# Editing a nanobody against a bacterial antitoxin domain

A tyrosine stood out on the target surface, its broad ring carried by a helix between a small loop and a group of charged side chains. It belonged to a bacterial antitoxin Xre/MbcA/ParS-like toxin-binding domain-containing protein, and our binder was a nanobody.

The target sequence: MQIANFPNASASTDGMQFRTISREDRERTSAPGLRTFREIADRFDLSEAERIAILGDPGRSTYHQWMKKAREHQPLSLPLDTLLRISAILGIYKALTILFEDENQALVWLKGPHRGTLFAGAAPMVYMLEGGHDGLMSVRRYLDAWRGGSTGFGAPEGSFEAVTEDDLVFA

The starting nanobody: QLQLVESGGGLVQAGGSLRLSCTASGSAFLMGWFRQGPGKEREFVASIFHKSGITYYVDSVKGRFTISRDNAKNTLYLQMNSLKSEDTAVYYCAAITISSGTASLHWGKGTRVTVSS

That tyrosine was Y127, with residues numbered sequentially along each chain rather than by an antibody scheme. The binder's F29, L30, F49, I96 and I98 gathered around it. Nearby, the binder's F34, F44 and W107 covered the target loop, while its S52 and residues 100 to 102 supplied hydrogen bonds to the target's E130, D134 and R141.

Every structure and outcome here was computed, and none was measured in an experiment. Each candidate carried binder edits made to the baseline, the best design up to that point, and was compared with it.

## I98K and T102D

With I to K at position 98 and T to D at position 102, predicted affinity decreased sharply. I98 had rested against the target's Y127, D134 and G135, and T102 had hydrogen-bonded to its R141. The new charges looked complementary, but no reliable pose emerged. Burying lysine may have cost more than charge pairing could repay.

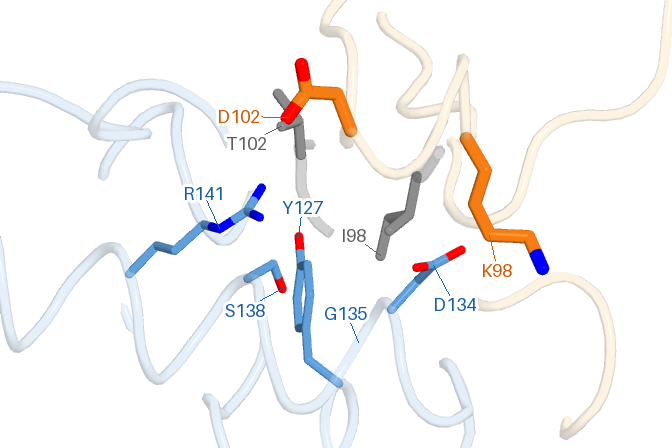
I98K and T102D on the earlier pose, with old side chains gray, new ones orange, and target residues including Y127, D134 and R141 blue. Each close-up shows one of several predicted models, with close polar atoms joined by dashes; the text follows the consensus of the predictions, so the two can differ.

## F49L

F to L at position 49 was computed to be favorable and entered the baseline. The ring had touched the target's A122, V126 and Y127, whereas leucine kept only V126, and binder Y56 lost target P113. Those losses did not explain the gain, though a smaller hydrophobic group may have fitted more comfortably.

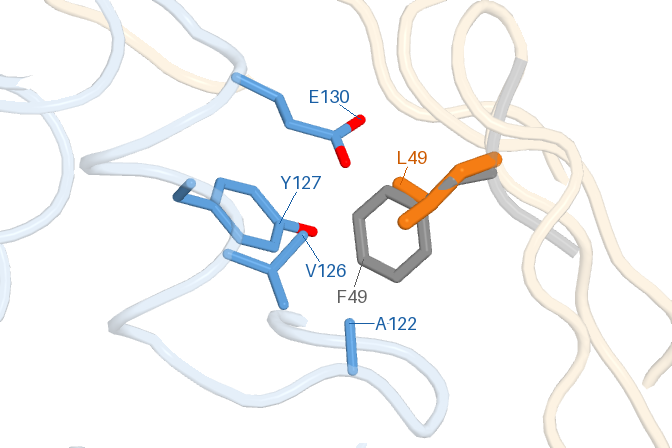
F49L beside target A122, V126 and Y127.

## T102K and A103Y

T to K at position 102, with A to Y at position 103, was computed to be strongly unfavorable. Tyrosine reached the target's L118 and S138, where alanine had only grazed S138. Position 102, however, traded its hydrogen bond with target R141 for contact with target N8. Repulsion between lysine and arginine may have contributed.

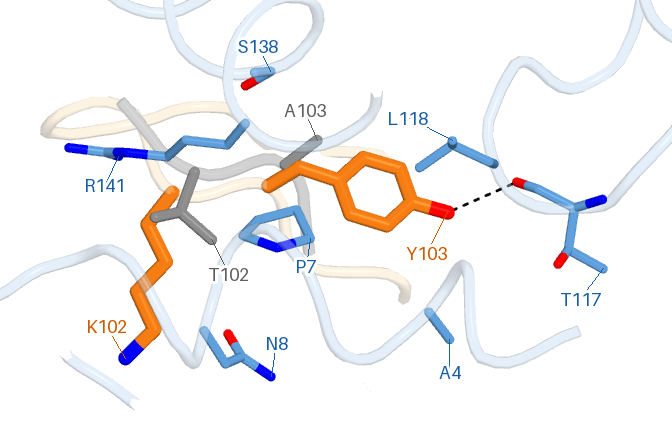
T102K and A103Y with target N8, L118, S138 and R141.

## S47T and S100N

Predicted affinity fell steeply with S to T at position 47 and S to N at position 100. S47 had hydrogen-bonded to the backbone of target A120, and the S100 backbone to target D134 and R141. The candidate could not be placed reliably. Perhaps threonine's extra methyl crowded the loop, but neither edit was tested alone.

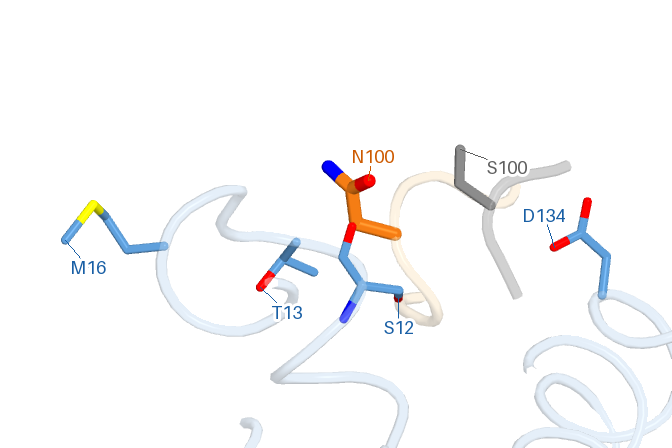
S100N near target M16 and D134.

## G101K

G to K at position 101 greatly decreased predicted affinity. Glycine's backbone had hydrogen-bonded to the target's D134, S138 and R141, and with lysine the pose became uncertain. This single edit suggested that the binder loop needed glycine's small size or unusual backbone freedom.

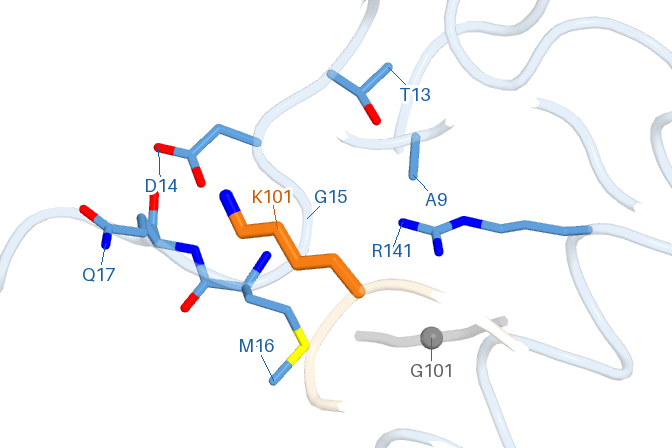
G101K laid onto the earlier pose, near target M16 and R141.

## I54L and Y56L

I to L at position 54 and Y to L at position 56 were together computed to be unfavorable. Position 54 lost a glancing contact with target E130, while L56 still met target G121 and A122. So little changed that the cause remained unclear, although a flat ring may cover that loop better.

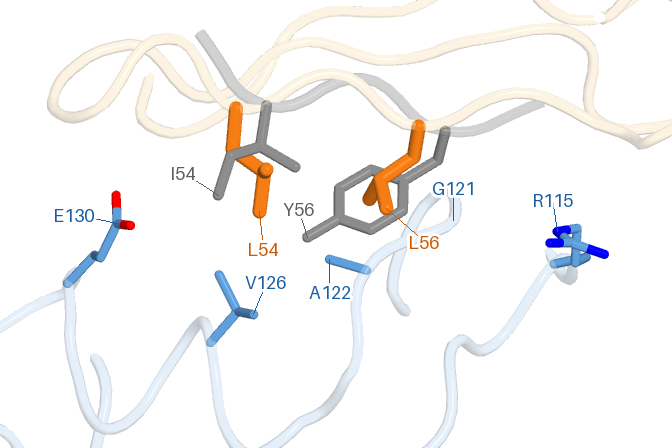
I54L and Y56L with target G121, A122 and E130.

## L30V and G101L

L to V at position 30, plus G to L at position 101, brought a large decrease in predicted affinity. L30 had brushed the target's F119, A120, A122 and Y127, and G101 had supplied backbone hydrogen bonds. No dependable pose remained, consistent with position 101 having no room for a bulky side chain.

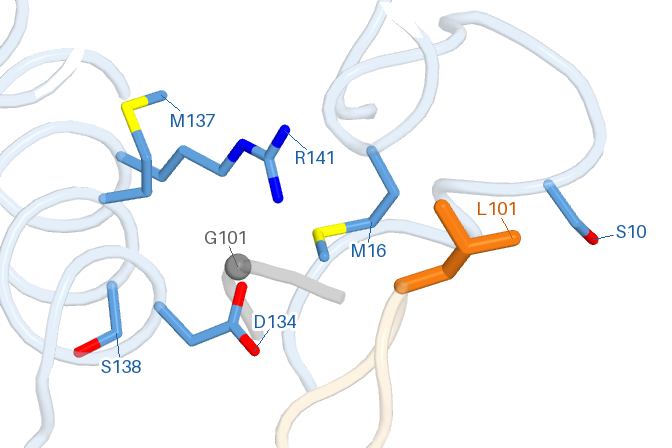
G101L on the earlier pose, among target D134, S138 and R141.

## S100M

S to M at position 100 left predicted affinity essentially unchanged, so serine stayed. Both residues hydrogen-bonded to the target's D134 and R141 through the backbone, which probably explained why this swap mattered so little.

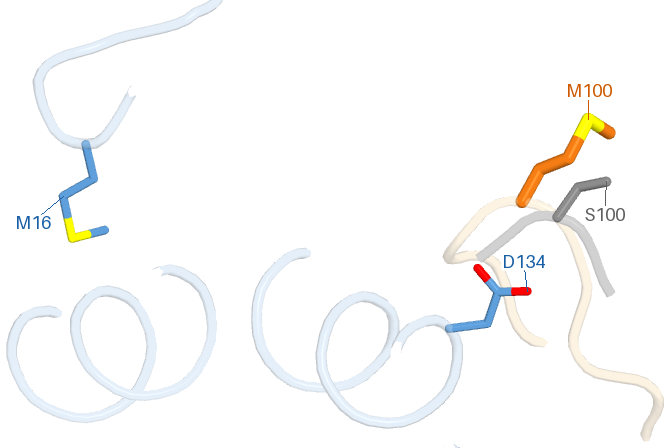
S100M beside target M16 and D134.

## S52N and G101I

Predicted affinity decreased with S to N at position 52 and G to I at position 101. The nanobody adopted a different pose. Position 52 lost its hydrogen bond to target E130, and position 101 left its former partners to skim target V108, G112 and P113. Losing glycine may again have disrupted the fit.

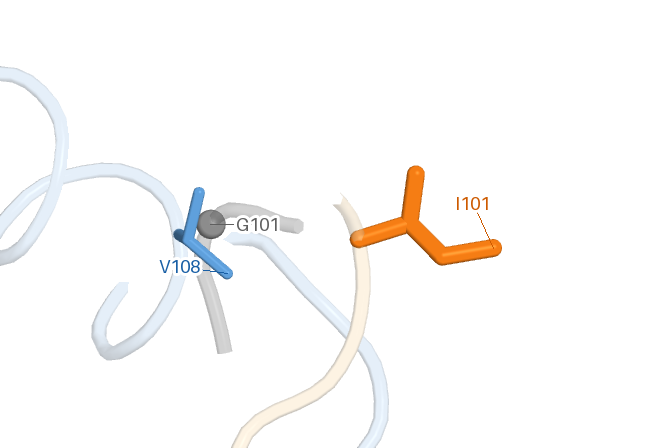
G101I near target V108, with the old binder laid onto the new pose.

## A103G

A to G at position 103 was computed to be highly unfavorable. Alanine had made only faint contact with target S138, too little to explain why the pose became unreliable. Another glycine may have made the binder loop too flexible.

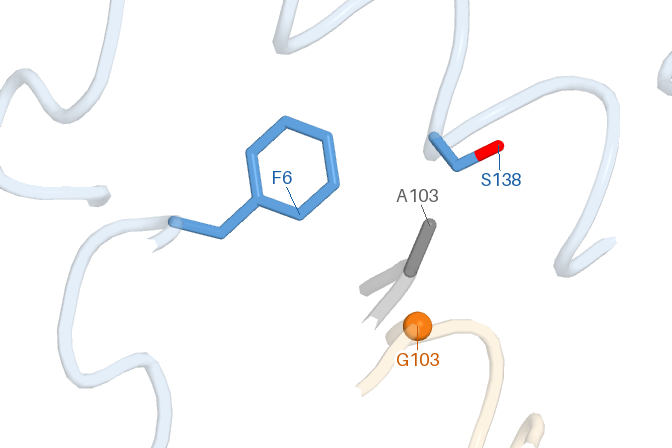
A103G on the earlier pose, near target F6 and S138.

## A103I and S104N

With A to I at position 103 and S to N at position 104, predicted affinity increased, and both edits were kept. Isoleucine extended alanine's light touch on target S138 into packing against L118, Y127 and S138. Position 104 had no stable contact before or after. The added hydrophobic burial plausibly outweighed binder G101's lost hydrogen bonds to target S138 and R141, though the edits were never separated.

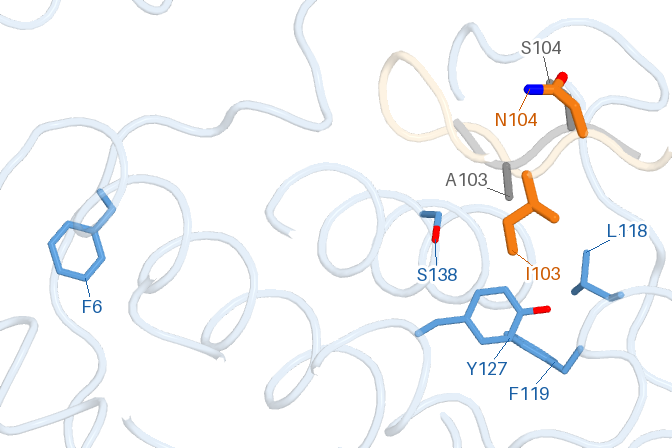
A103I and S104N with target L118, Y127 and S138.

## S52Y and I98K

S to Y at position 52, alongside I to K at position 98, lowered predicted affinity drastically. The edits replaced both the serine bonded to target E130 and the isoleucine lying against target Y127, D134 and G135. Without a trustworthy pose, either bulk at 52 or charge at 98 could have been responsible.

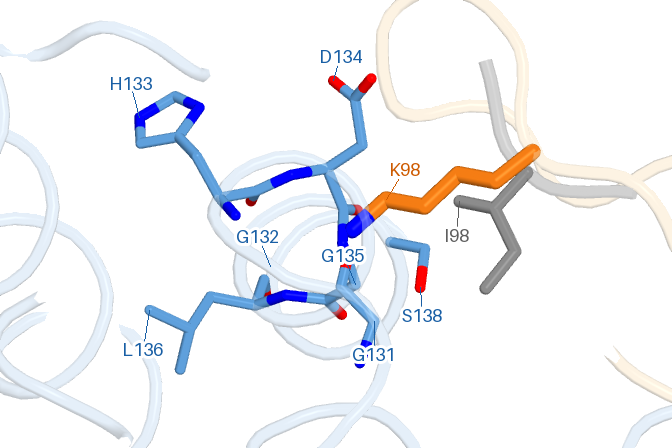
I98K on the earlier pose, near target G131, D134 and G135.

## F29Y and S100Y

The candidate with F to Y at position 29 and S to Y at position 100 was computed to be very unfavorable. F29 had nestled against the target's Y127, E130 and G131, while S100 had bonded through its backbone. The new pose was uncertain. A buried hydroxyl at 29 or a rigid ring at 100 might have been hard to accommodate.

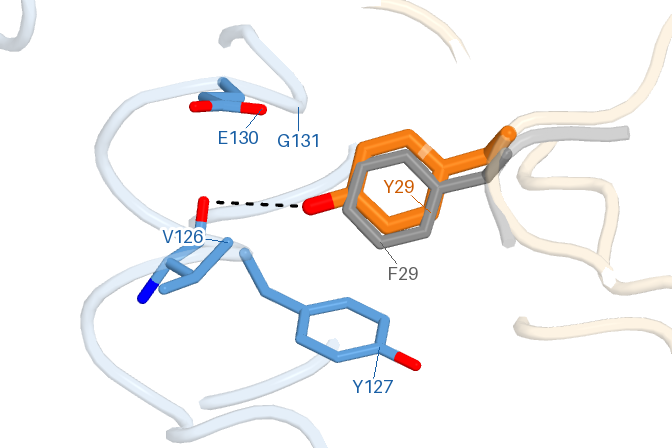
F29Y beside target Y127, E130 and G131.

## Y56L and I96W

Predicted affinity dropped sharply after Y to L at position 56 and I to W at position 96. Y56 had covered target G121 and A122, and I96 had leaned on target Y127. No convincing pose was found. Tryptophan may have overfilled the space beside Y127, although L56 had also appeared in an earlier unfavorable pair.

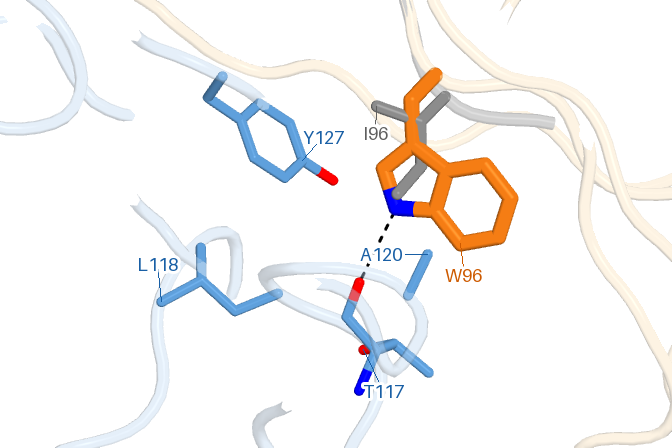
I96W with target T117, L118, A120 and Y127.

## T102Y and L105P

T to Y at position 102 and L to P at position 105 increased predicted affinity, giving a new baseline. Position 102 exchanged its hydrogen bond to target R141 for packing against it, an arrangement that suits an aromatic ring and arginine. Position 105 moved its contact from target T117 to L118, and binder I103 gained target F119. Proline may also have stiffened the loop, but the credit belonged to the pair.

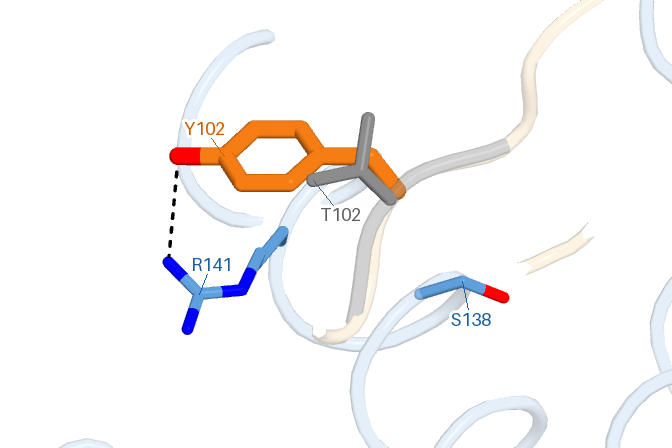
T102Y beside target S138 and R141.

## I98N and I103Q

I to N at position 98, with I to Q at position 103, was computed to be severely unfavorable. Both isoleucines had touched target Y127, with I103 also covering target L118, F119 and S138. The pose lost its reliability, perhaps because polar amides were poor partners for that largely hydrophobic patch.

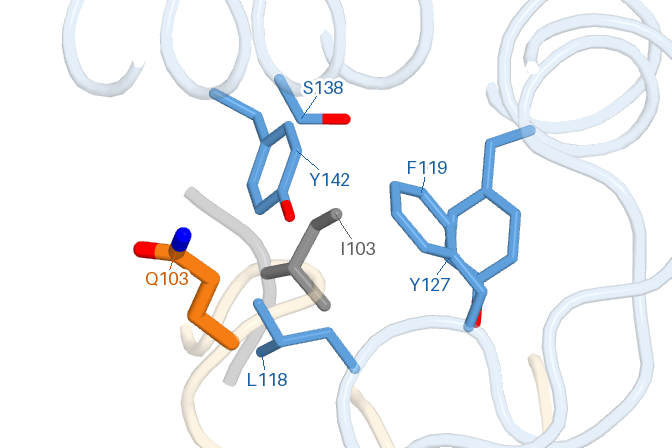
I103Q on the earlier pose, among target L118, F119 and Y127.

## S52N and S100H

Predicted affinity held about level with S to N at position 52 and S to H at position 100, and the baseline stood. H100 preserved the backbone hydrogen bond to target D134. N52 gave up serine's bond to target E130, and binder L30 lost target A120, but binder K51 formed a salt bridge with E130 that may have compensated.

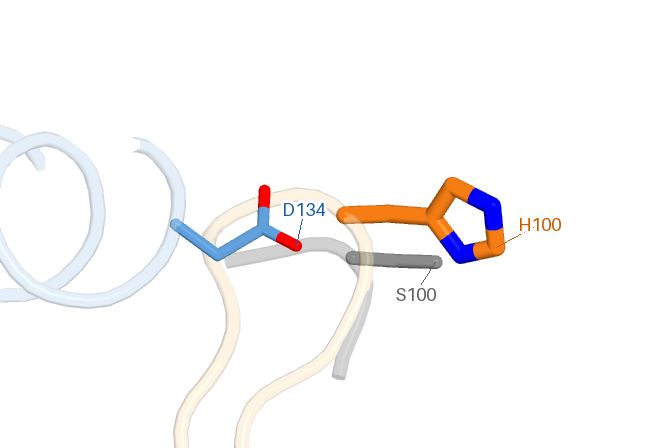
S100H beside target D134.

## The resulting design

The best design carried F to L at position 49, T to Y at 102, A to I at 103, S to N at 104 and L to P at 105. Its predicted affinity was far above the starting design's, and its interface was modelled with confidence.

Its sequence: QLQLVESGGGLVQAGGSLRLSCTASGSAFLMGWFRQGPGKEREFVASILHKSGITYYVDSVKGRFTISRDNAKNTLYLQMNSLKSEDTAVYYCAAITISSGYINPHWGKGTRVTVSS

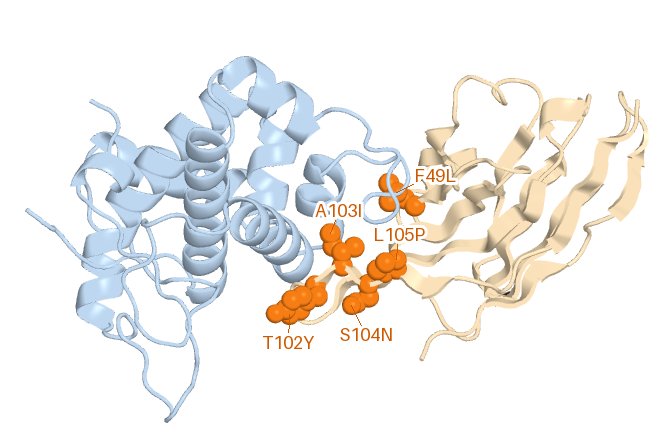
The final complex, with the target pale blue, the binder pale orange and side chains that differ from the start as orange spheres.

So what did this target want from a binder? The predictions favored hydrophobic side chains around its Y127, supplied by binder F29, I96, I98 and I103, with the modest L49 against its V126. Along the target loop, they favored a design retaining aromatic F34, F44, Y56 and W107 and the hydrogen bond from S47. They also favored pairing Y102, against target R141, with P105, against target L118.

Near target D134, the binder's backbone supplied the hydrogen bonds. Position 100 tolerated methionine, and histidine in one pairing, but every candidate that replaced G101 fared worse. The predictions argued for keeping that glycine, avoiding glycine at 103 and, on the weaker evidence of paired edits, avoiding charged or polar groups at 98 and extra bulk at 96.